# Minibinder variants against an Actinomycetota response regulator

The target is a response regulator from Actinomycetota.

Target sequence: MKTVVLVDDHSLIRSGLSQALIDTDYQVIGEAASKSEALAVLNNKAPDICILDLNLGDGNGLDVIFALNKAAKIIKFVVLTMDDDEDNLNLAKESGASAYVLKSSPVSELLEVLSILEKSTKPFQVIGEINRTTKQKDYRLTNRELDVLNLLGEGLTATTMGRKLFLSETTVKTHLAAIYRKLGAANRSQALKIAIENKLILNK

Starting binder sequence: SRSFERFARRYAGSEALRRAIEAYRAGDDAAALRYAREFDEETGGRTYFSLLSLLLELDPEVLEEVLEFVEEVRRR

The two are predicted to dock like this:
């Protein structure tokens, strides 16, 4: 029986992972919802495996991996994340993570990676489609949609955007829905990530 | 997102998908996990974390749009 700690800032994901590990050779012995909690739990519990998301509320999960590997802790880190950016994958490899698994991957492939990591020294495992291409895409945003997107990048509410653009809040939300659809984004955070990566908005 | 649009189009006829989304909207995480597991089983075990991640990323306007699309496909 191998011991596991789960690190993700969403309880739904931690519960889903716990359910996926039921009736396996892996026992969850701890959970953390943040970088600071993860450092405390991992030092206290000393699990065989840590399944960890990169995007934590109080920081980057890579900092956890760097800190514990620098302290010579013998924990196999499996990154499980939505982040398909090649730069973050390379940083995870440099941190000493054992695997980088996209959350879009099947549960069976996560379980297979865990099995591989038990058996012998293995090279860094990558599961899922990593974005390695240039991000200069034509998303066909209208000029008004670009105006709204720029204000979204400034952290403004839909109400404040409406005042600046002389639009109702409802009209601003309609533009936001169109922006999300055209960028292929599921939410505000993903839309901003795509917009910055593809230079649709200015970095601060 | 494009990946979510493709996901929704591919599985729009699934009752388990609809129920998972509705349970999550209602704040019933236990039911959402149960329907996500059912959906994963009916789709060959490749969708569990994808669905959970998409539920977490969708704002209310997008969730409603998805449910409307799923209902349209059910009607054919």
């Amino acid at each position: 029986m191998k011991t596991v700690v789960l690190v993700d800032d969403h309880s739904l994901i931690r519960s889903g992972l716990s359910q996926a590990l039921i009736d396996t050779d892996y026992q969850v012995i701890g959970e953390a919802a943040s970088k600071s909690e993860a450092l405390a739990v991992l030092n206290n519990k000393a699990p065989d495996i840590c399944i960890l998301d990169l995007n934590l509320g109080d920081g980057n999960g890579l900092d956890v991996i760097f800190a514990l590997n620098k302290a010579a802790k013998i924990i196999k880190f499996v990154v499980l994340t939505m982040d398909d950016d090649e730069d973050n994958l390379n940083l995870a490899k440099e941190s000493g993570a054992s695997a980088y698994v996209l959350k879009s991957s099947p549960v069976s492939e996560l379980l297979e990676v865990l099995s591989i990591l038990e058996k012998s020294t293995k090279p860094f495992q990558v599961i899922g489609e990593i974005n390695r291409t240039t991000k200069q895409k034509d998303y066909r945003l209208t000029n008004r949609e670009l105006d709204v997107l720029n204000l979204l990048g400034e952290g403004l509410t839909a109400t404040t955007m409406g005042r600046k653009l002389f639009l109702s809040e409802t009209t601003v939300k309609t533009h936001l829905a169109a922006i999300y659809r055209k960028l292929g984004a599921a939410n505000r955070s993903q839309a901003l990530k795509i917009a910055i990566e593809n230079k649709l908005i200015l970095n601060k | 997102s494009r990946s979510f649009e493709r996901f929704a189009r591919r599985y729009a006829g699934s009752e388990a998908l609809r129920r998972a989304i509705e349970a999550y909207r209602a704040g019933d995480d236990a039911a959402a996990l149960r329907y996500a597991r059912e959906f994963d089983e009916e789709t060959g075990g490749r969708t569990y974390f994808s669905l959970l991640s998409l539920l977490l990323e969708l704002d209310p306007e997008v969730l409603e749009e998805v449910l409307e699309f799923v209902e349209e496909v059910r009607r054919r």

Every structure and every change in binding described here comes from computation, not from measurement.

## Binder helix 4 and its surroundings

How does S1R/R46N/E61W compare with the starting binder, the first reference? The binder's loop residue R46 rests on target P106, while S1 and E61 make no lasting target contact.

Prediction: The candidate comes out behind. It has no reliable bound position, so contacts cannot explain the loss, and no single mutation can be blamed.

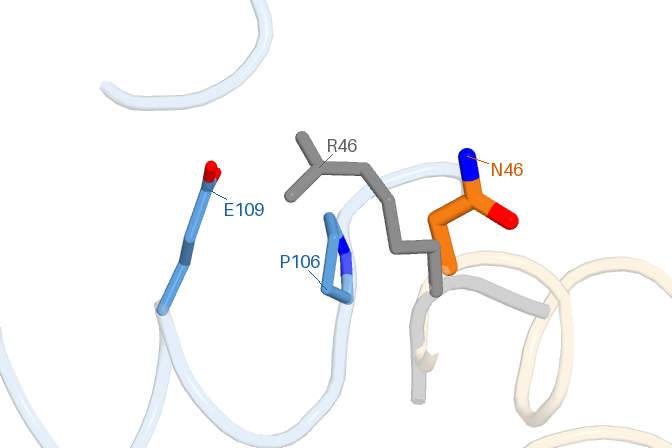
R46N beside target P106 and E109, with the old side chain gray, the new one orange and target residues blue. Throughout, dashed lines are the polar contacts of just the one model drawn; only those that persist from model to model count as bonds in the text.

What does L56S do? In binder helix 4, L56 lies against target H10, L12 and I13.

Prediction: This is a far better predicted binder and becomes the reference. The binder shifts: S56 touches target H10 and forms a backbone hydrogen bond with it, and binder L55 reaches target L12. The smaller side chain probably lets the helix settle more favorably.

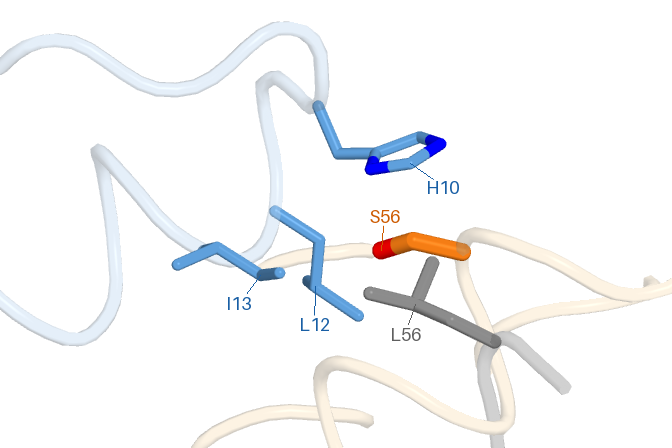
L56S with target H10, L12 and I13.

What about L33M/R46D/F49D? Binder L33 touches target L12, S15 and G16. Binder R46 meets target P106 and forms a salt bridge with E109, while binder F49 sits among target L17, L80, K103, V107 and L110.

Prediction: It falls far behind, with no dependable placement on the target. Burying aspartate in a largely hydrophobic pocket and reversing a salt bridge's charge are both plausible causes, but their effects are not separated.

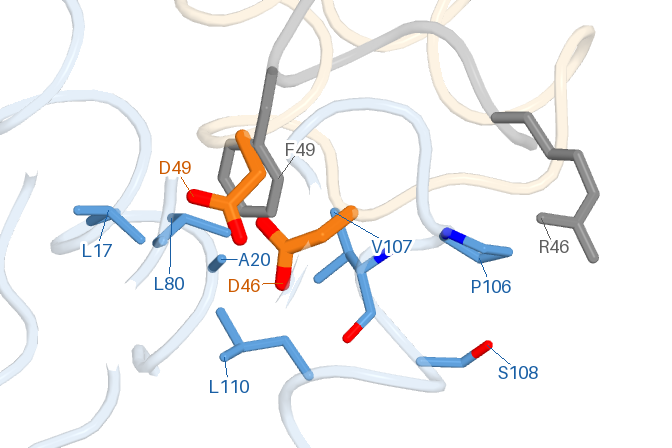
F49D and R46D laid onto the reference pose, with target L17, A20, L80, P106, V107, S108 and L110.

Does V66F change anything? V66, in binder helix 5, has no persistent contact with the target.

Prediction: The candidate is about level with the reference and is not kept. F66 makes no lasting contact either, which may be why.

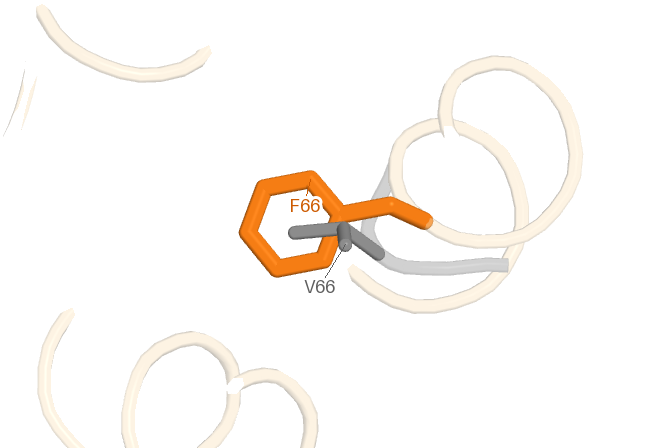
V66F, with no target residue near enough to draw.

## The target's L80 pocket and L12 patch

How does F49M fare? The ring of F49, on binder helix 4, occupies the pocket formed by target L17, L80, K103, V107 and L110.

Prediction: It comes out ahead and is the new reference. M49 trades target L17 for S105 and keeps the other pocket contacts, while binder Y48 loses touch with target V107. Methionine is hydrophobic but flexible, so it may follow the pocket's shape better than a rigid ring.

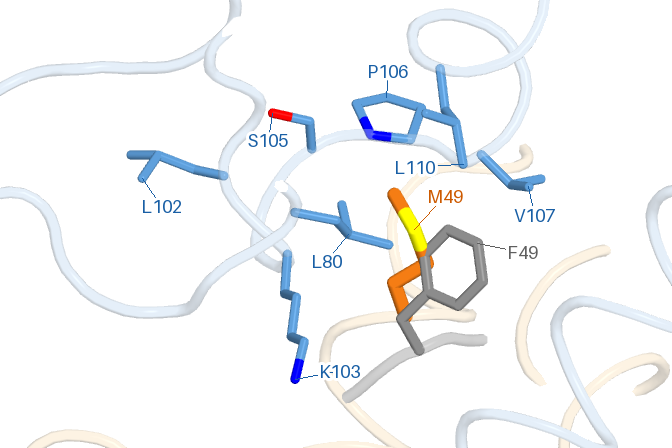
F49M among target L80, L102, K103, S105, P106, V107 and L110.

With M49 in place, what does V66F do? Binder V66 still has no regular partner on the target.

Prediction: Predicted binding is essentially unchanged, and the reference stands. F66 stays out of the interface, and a new contact between binder L52 and target G16 brings no evident benefit.

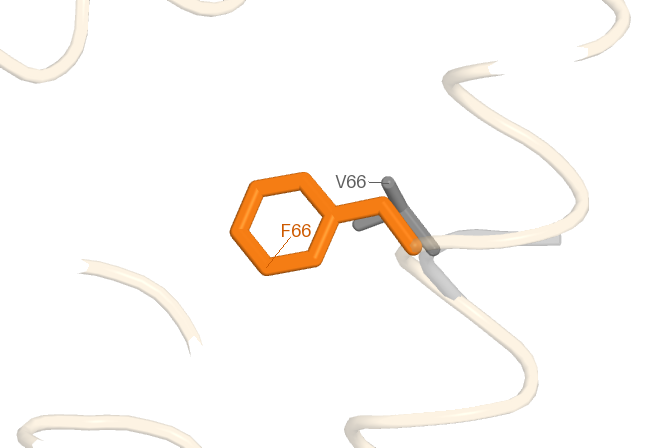
V66F, too far from the target for any of its residues to appear.

What follows from Y24R/Y48F/M49F? Y24, in binder helix 2, leans on target L12. Binder Y48 lies against target G16 and hydrogen-bonds to its backbone, and M49 fills the target's L80 pocket.

Prediction: The candidate is a poorer predicted binder. R24 only grazes target L12, F48 touches target G16 and V107 without the hydrogen bond, and F49 resumes its earlier contacts. Binder R37 also loses its hydrogen bond to target Q19. Undoing F49M and removing the tyrosine hydroxyl could both contribute.

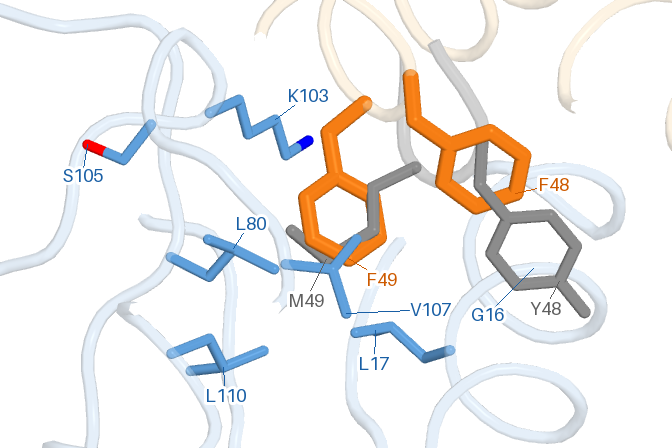
M49F and Y48F with target G16, L17, L80, K103, S105, V107 and L110.

And Y24R alone, replacing the binder tyrosine that rests on target L12?

Prediction: It roughly ties with the reference and is not carried forward. R24 still lies on target L12, and binder L52 and S56 pick up target G16 and I13, respectively. Arginine's hydrocarbon stem may stand in for the ring.

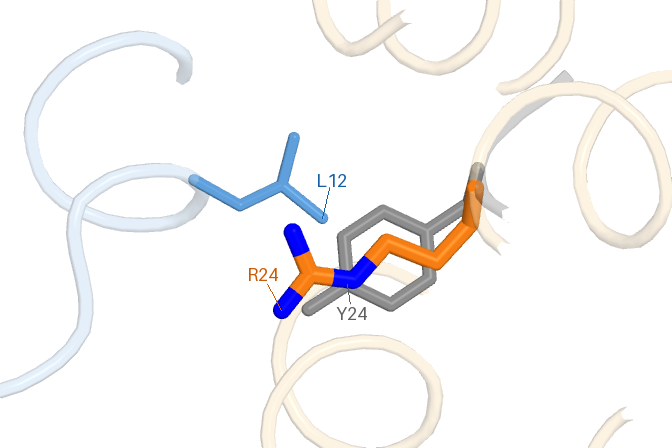
Y24R next to target L12.

What is the effect of M49A? Binder M49 reaches target L80, K103, S105, V107 and L110.

Prediction: A far poorer predicted binder results, and it cannot be placed on the target with confidence. Alanine is probably too short to fill a pocket that methionine and phenylalanine both reach into.

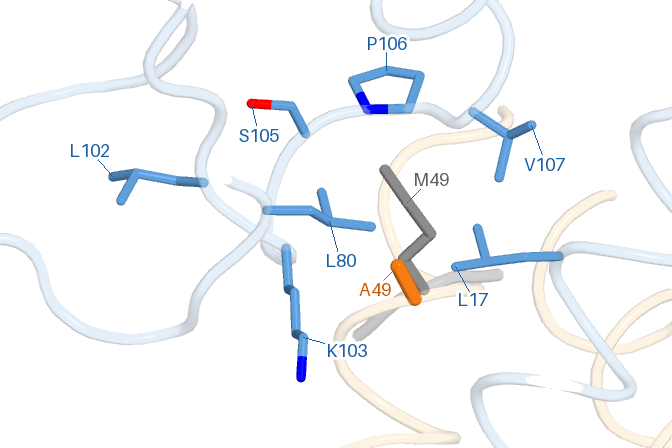
M49A with target L17, L80, L102, K103, S105, P106 and V107.

How does Y24R/V62G/V66F compare? Binder Y24 contacts target L12, whereas V62 and V66, in helix 5, have no steady hold on the target.

Prediction: This candidate comes out ahead, and all three mutations enter the reference. R24 stays on target L12, while G62 and F66 remain outside the interface. Binder L52 gains target G16, and binder S56 loses its backbone hydrogen bond to target H10. These contacts do not explain the gain. Y24R and V66F were each neutral alone, which suggests a role for V62G or the combination, but V62G is not tested by itself.

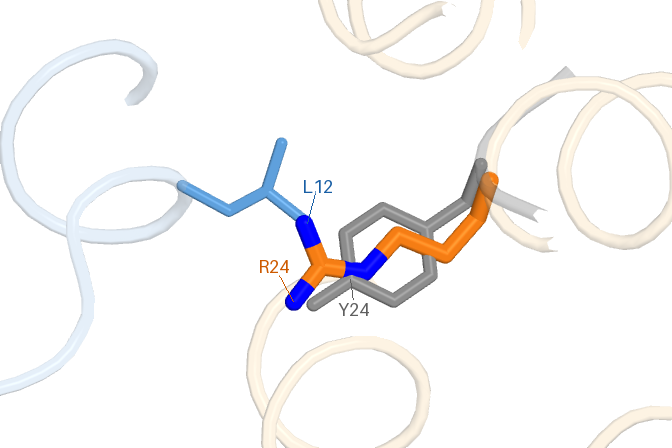
Y24R, one of this candidate's mutations, beside target L12.

## Along the target helix from L12 to Q19

What happens with L33Q? L33, in binder helix 3, stretches across target L12, S15, G16 and Q19.

Prediction: It lands far behind the reference. Q33 retains only target S15 and G16, and binder R37 loses its bond to target Q19. Binder M49 exchanges target L80 and S105 for I13 and L17. A polar amide likely covers target L12 poorly, unsettling the wider fit.

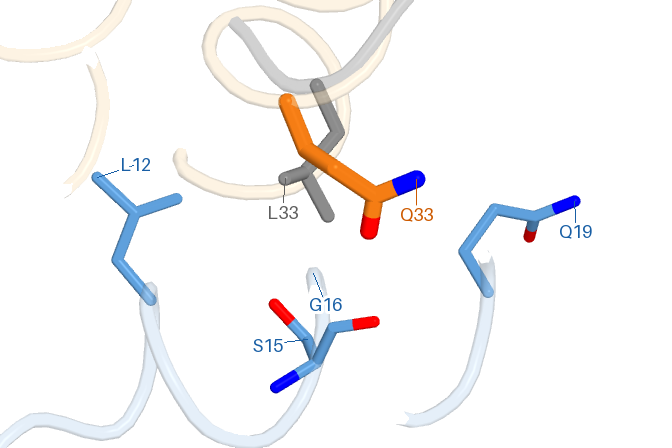
L33Q facing target L12, S15, G16 and Q19.

Where does D29Y stand? D29, also in binder helix 3, sits against target L12.

Prediction: The candidate is a much poorer predicted binder. Y29 touches target L12, but binder R24 no longer does. The bulky ring may crowd this patch, although the lost contact alone hardly explains so large a drop.

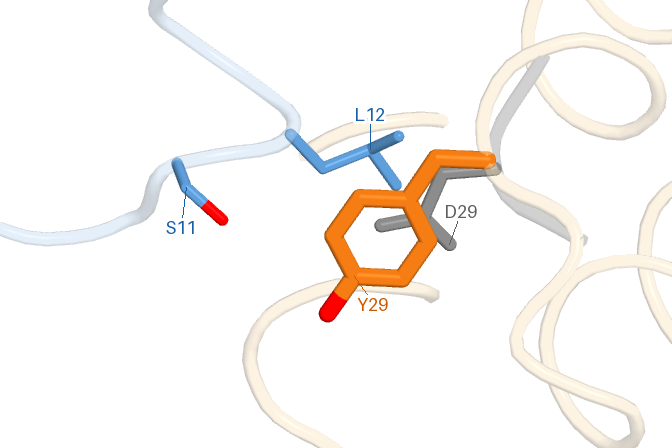
D29Y near target S11 and L12, with the old binder laid onto the new pose.

What does L33Y/G45F/Y48T bring? Binder L33 spans target L12, S15, G16 and Q19, and the binder's loop residue G45 just brushes target P106 and V107. Binder Y48 touches target G16 and V107 and hydrogen-bonds to the G16 backbone.

Prediction: It comes out far behind, without a trustworthy bound arrangement. The new rings may not fit, and threonine is probably too short to replace tyrosine's hydrogen bond, but each mutation's share is unknown.

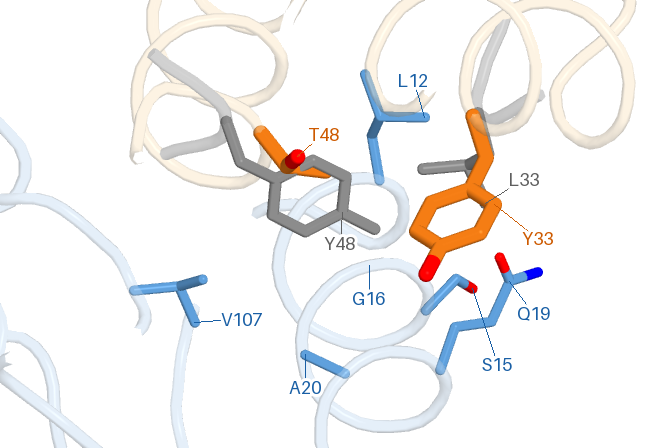
L33Y and Y48T laid onto the reference pose, with target L12, S15, G16, Q19, A20 and V107.

How about L55W? In binder helix 4, L55 is another neighbor of target L12.

Prediction: This is a far poorer predicted binder. W55 keeps target L12, and binder M49, S53 and S56 gain target P106, K103 and I13, respectively, but binder R37 loses its hydrogen bond to target Q19. The large indole may push the binder into a less favorable fit despite the added contacts.

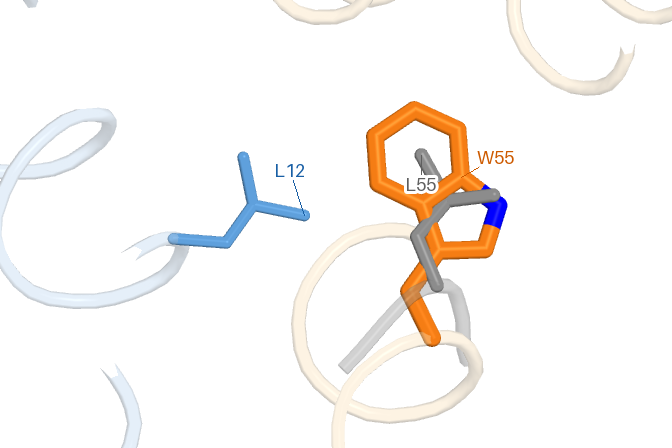
L55W by target L12, with the old binder laid onto the new pose.

What does L33N do to the binder leucine lying along target L12, S15, G16 and Q19?

Prediction: The candidate finishes far behind. N33 hydrogen-bonds to target S15 but gives up leucine's packing. Binder M49 gains target L17 while losing S105 and L110, and binder L52 leaves target G16. As with glutamine, a polar group seems a poor substitute for hydrophobic contact here.

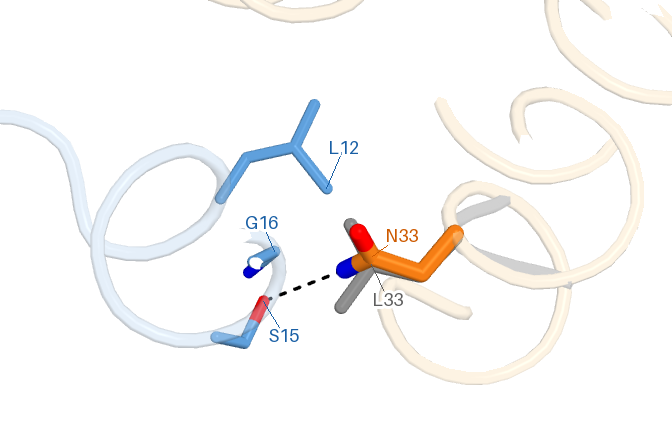
L33N with target L12, S15 and G16, the old binder laid onto the new pose.

## The whole interface

The best candidate overall carries Y24R/F49M/L56S/V62G/V66F. It is a far better predicted binder than the start, and its interface is modelled with confidence.

Its sequence: SRSFERFARRYAGSEALRRAIEARRAGDDAAALRYAREFDEETGGRTYMSLLSLLSELDPEGLEEFLEFVEEVRRR

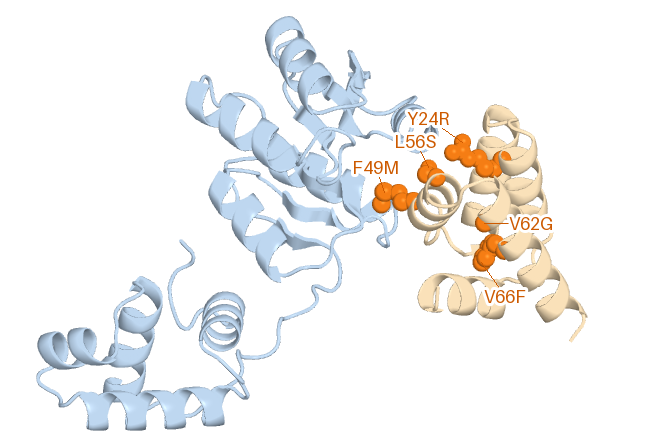
The final complex, with the target pale blue, the binder pale orange and side chains that differ from the start as orange spheres.

What does this target want from a binder? The predictions favor a long hydrophobic side chain at binder position 49, in the pocket around target L80, V107 and L110, with methionine ahead of phenylalanine. They also favor leucine at position 33, which surrounds target L12 together with binder R24, D29, L52 and L55. Position 24 accepts tyrosine or arginine, and at position 56, beside target H10, small serine is far ahead of leucine.

Hydrogen bonds complete the modelled interface: binder Y48 to the target G16 backbone, binder R37 to target Q19, and the binder S50 backbone to that of target K103. None is tested in isolation.

The predictions disfavor alanine at binder position 49, polar amides at 33, and bulky rings at 29 or 55. Aspartate at 46 or 49 also looks risky, though that evidence comes only from combined mutations.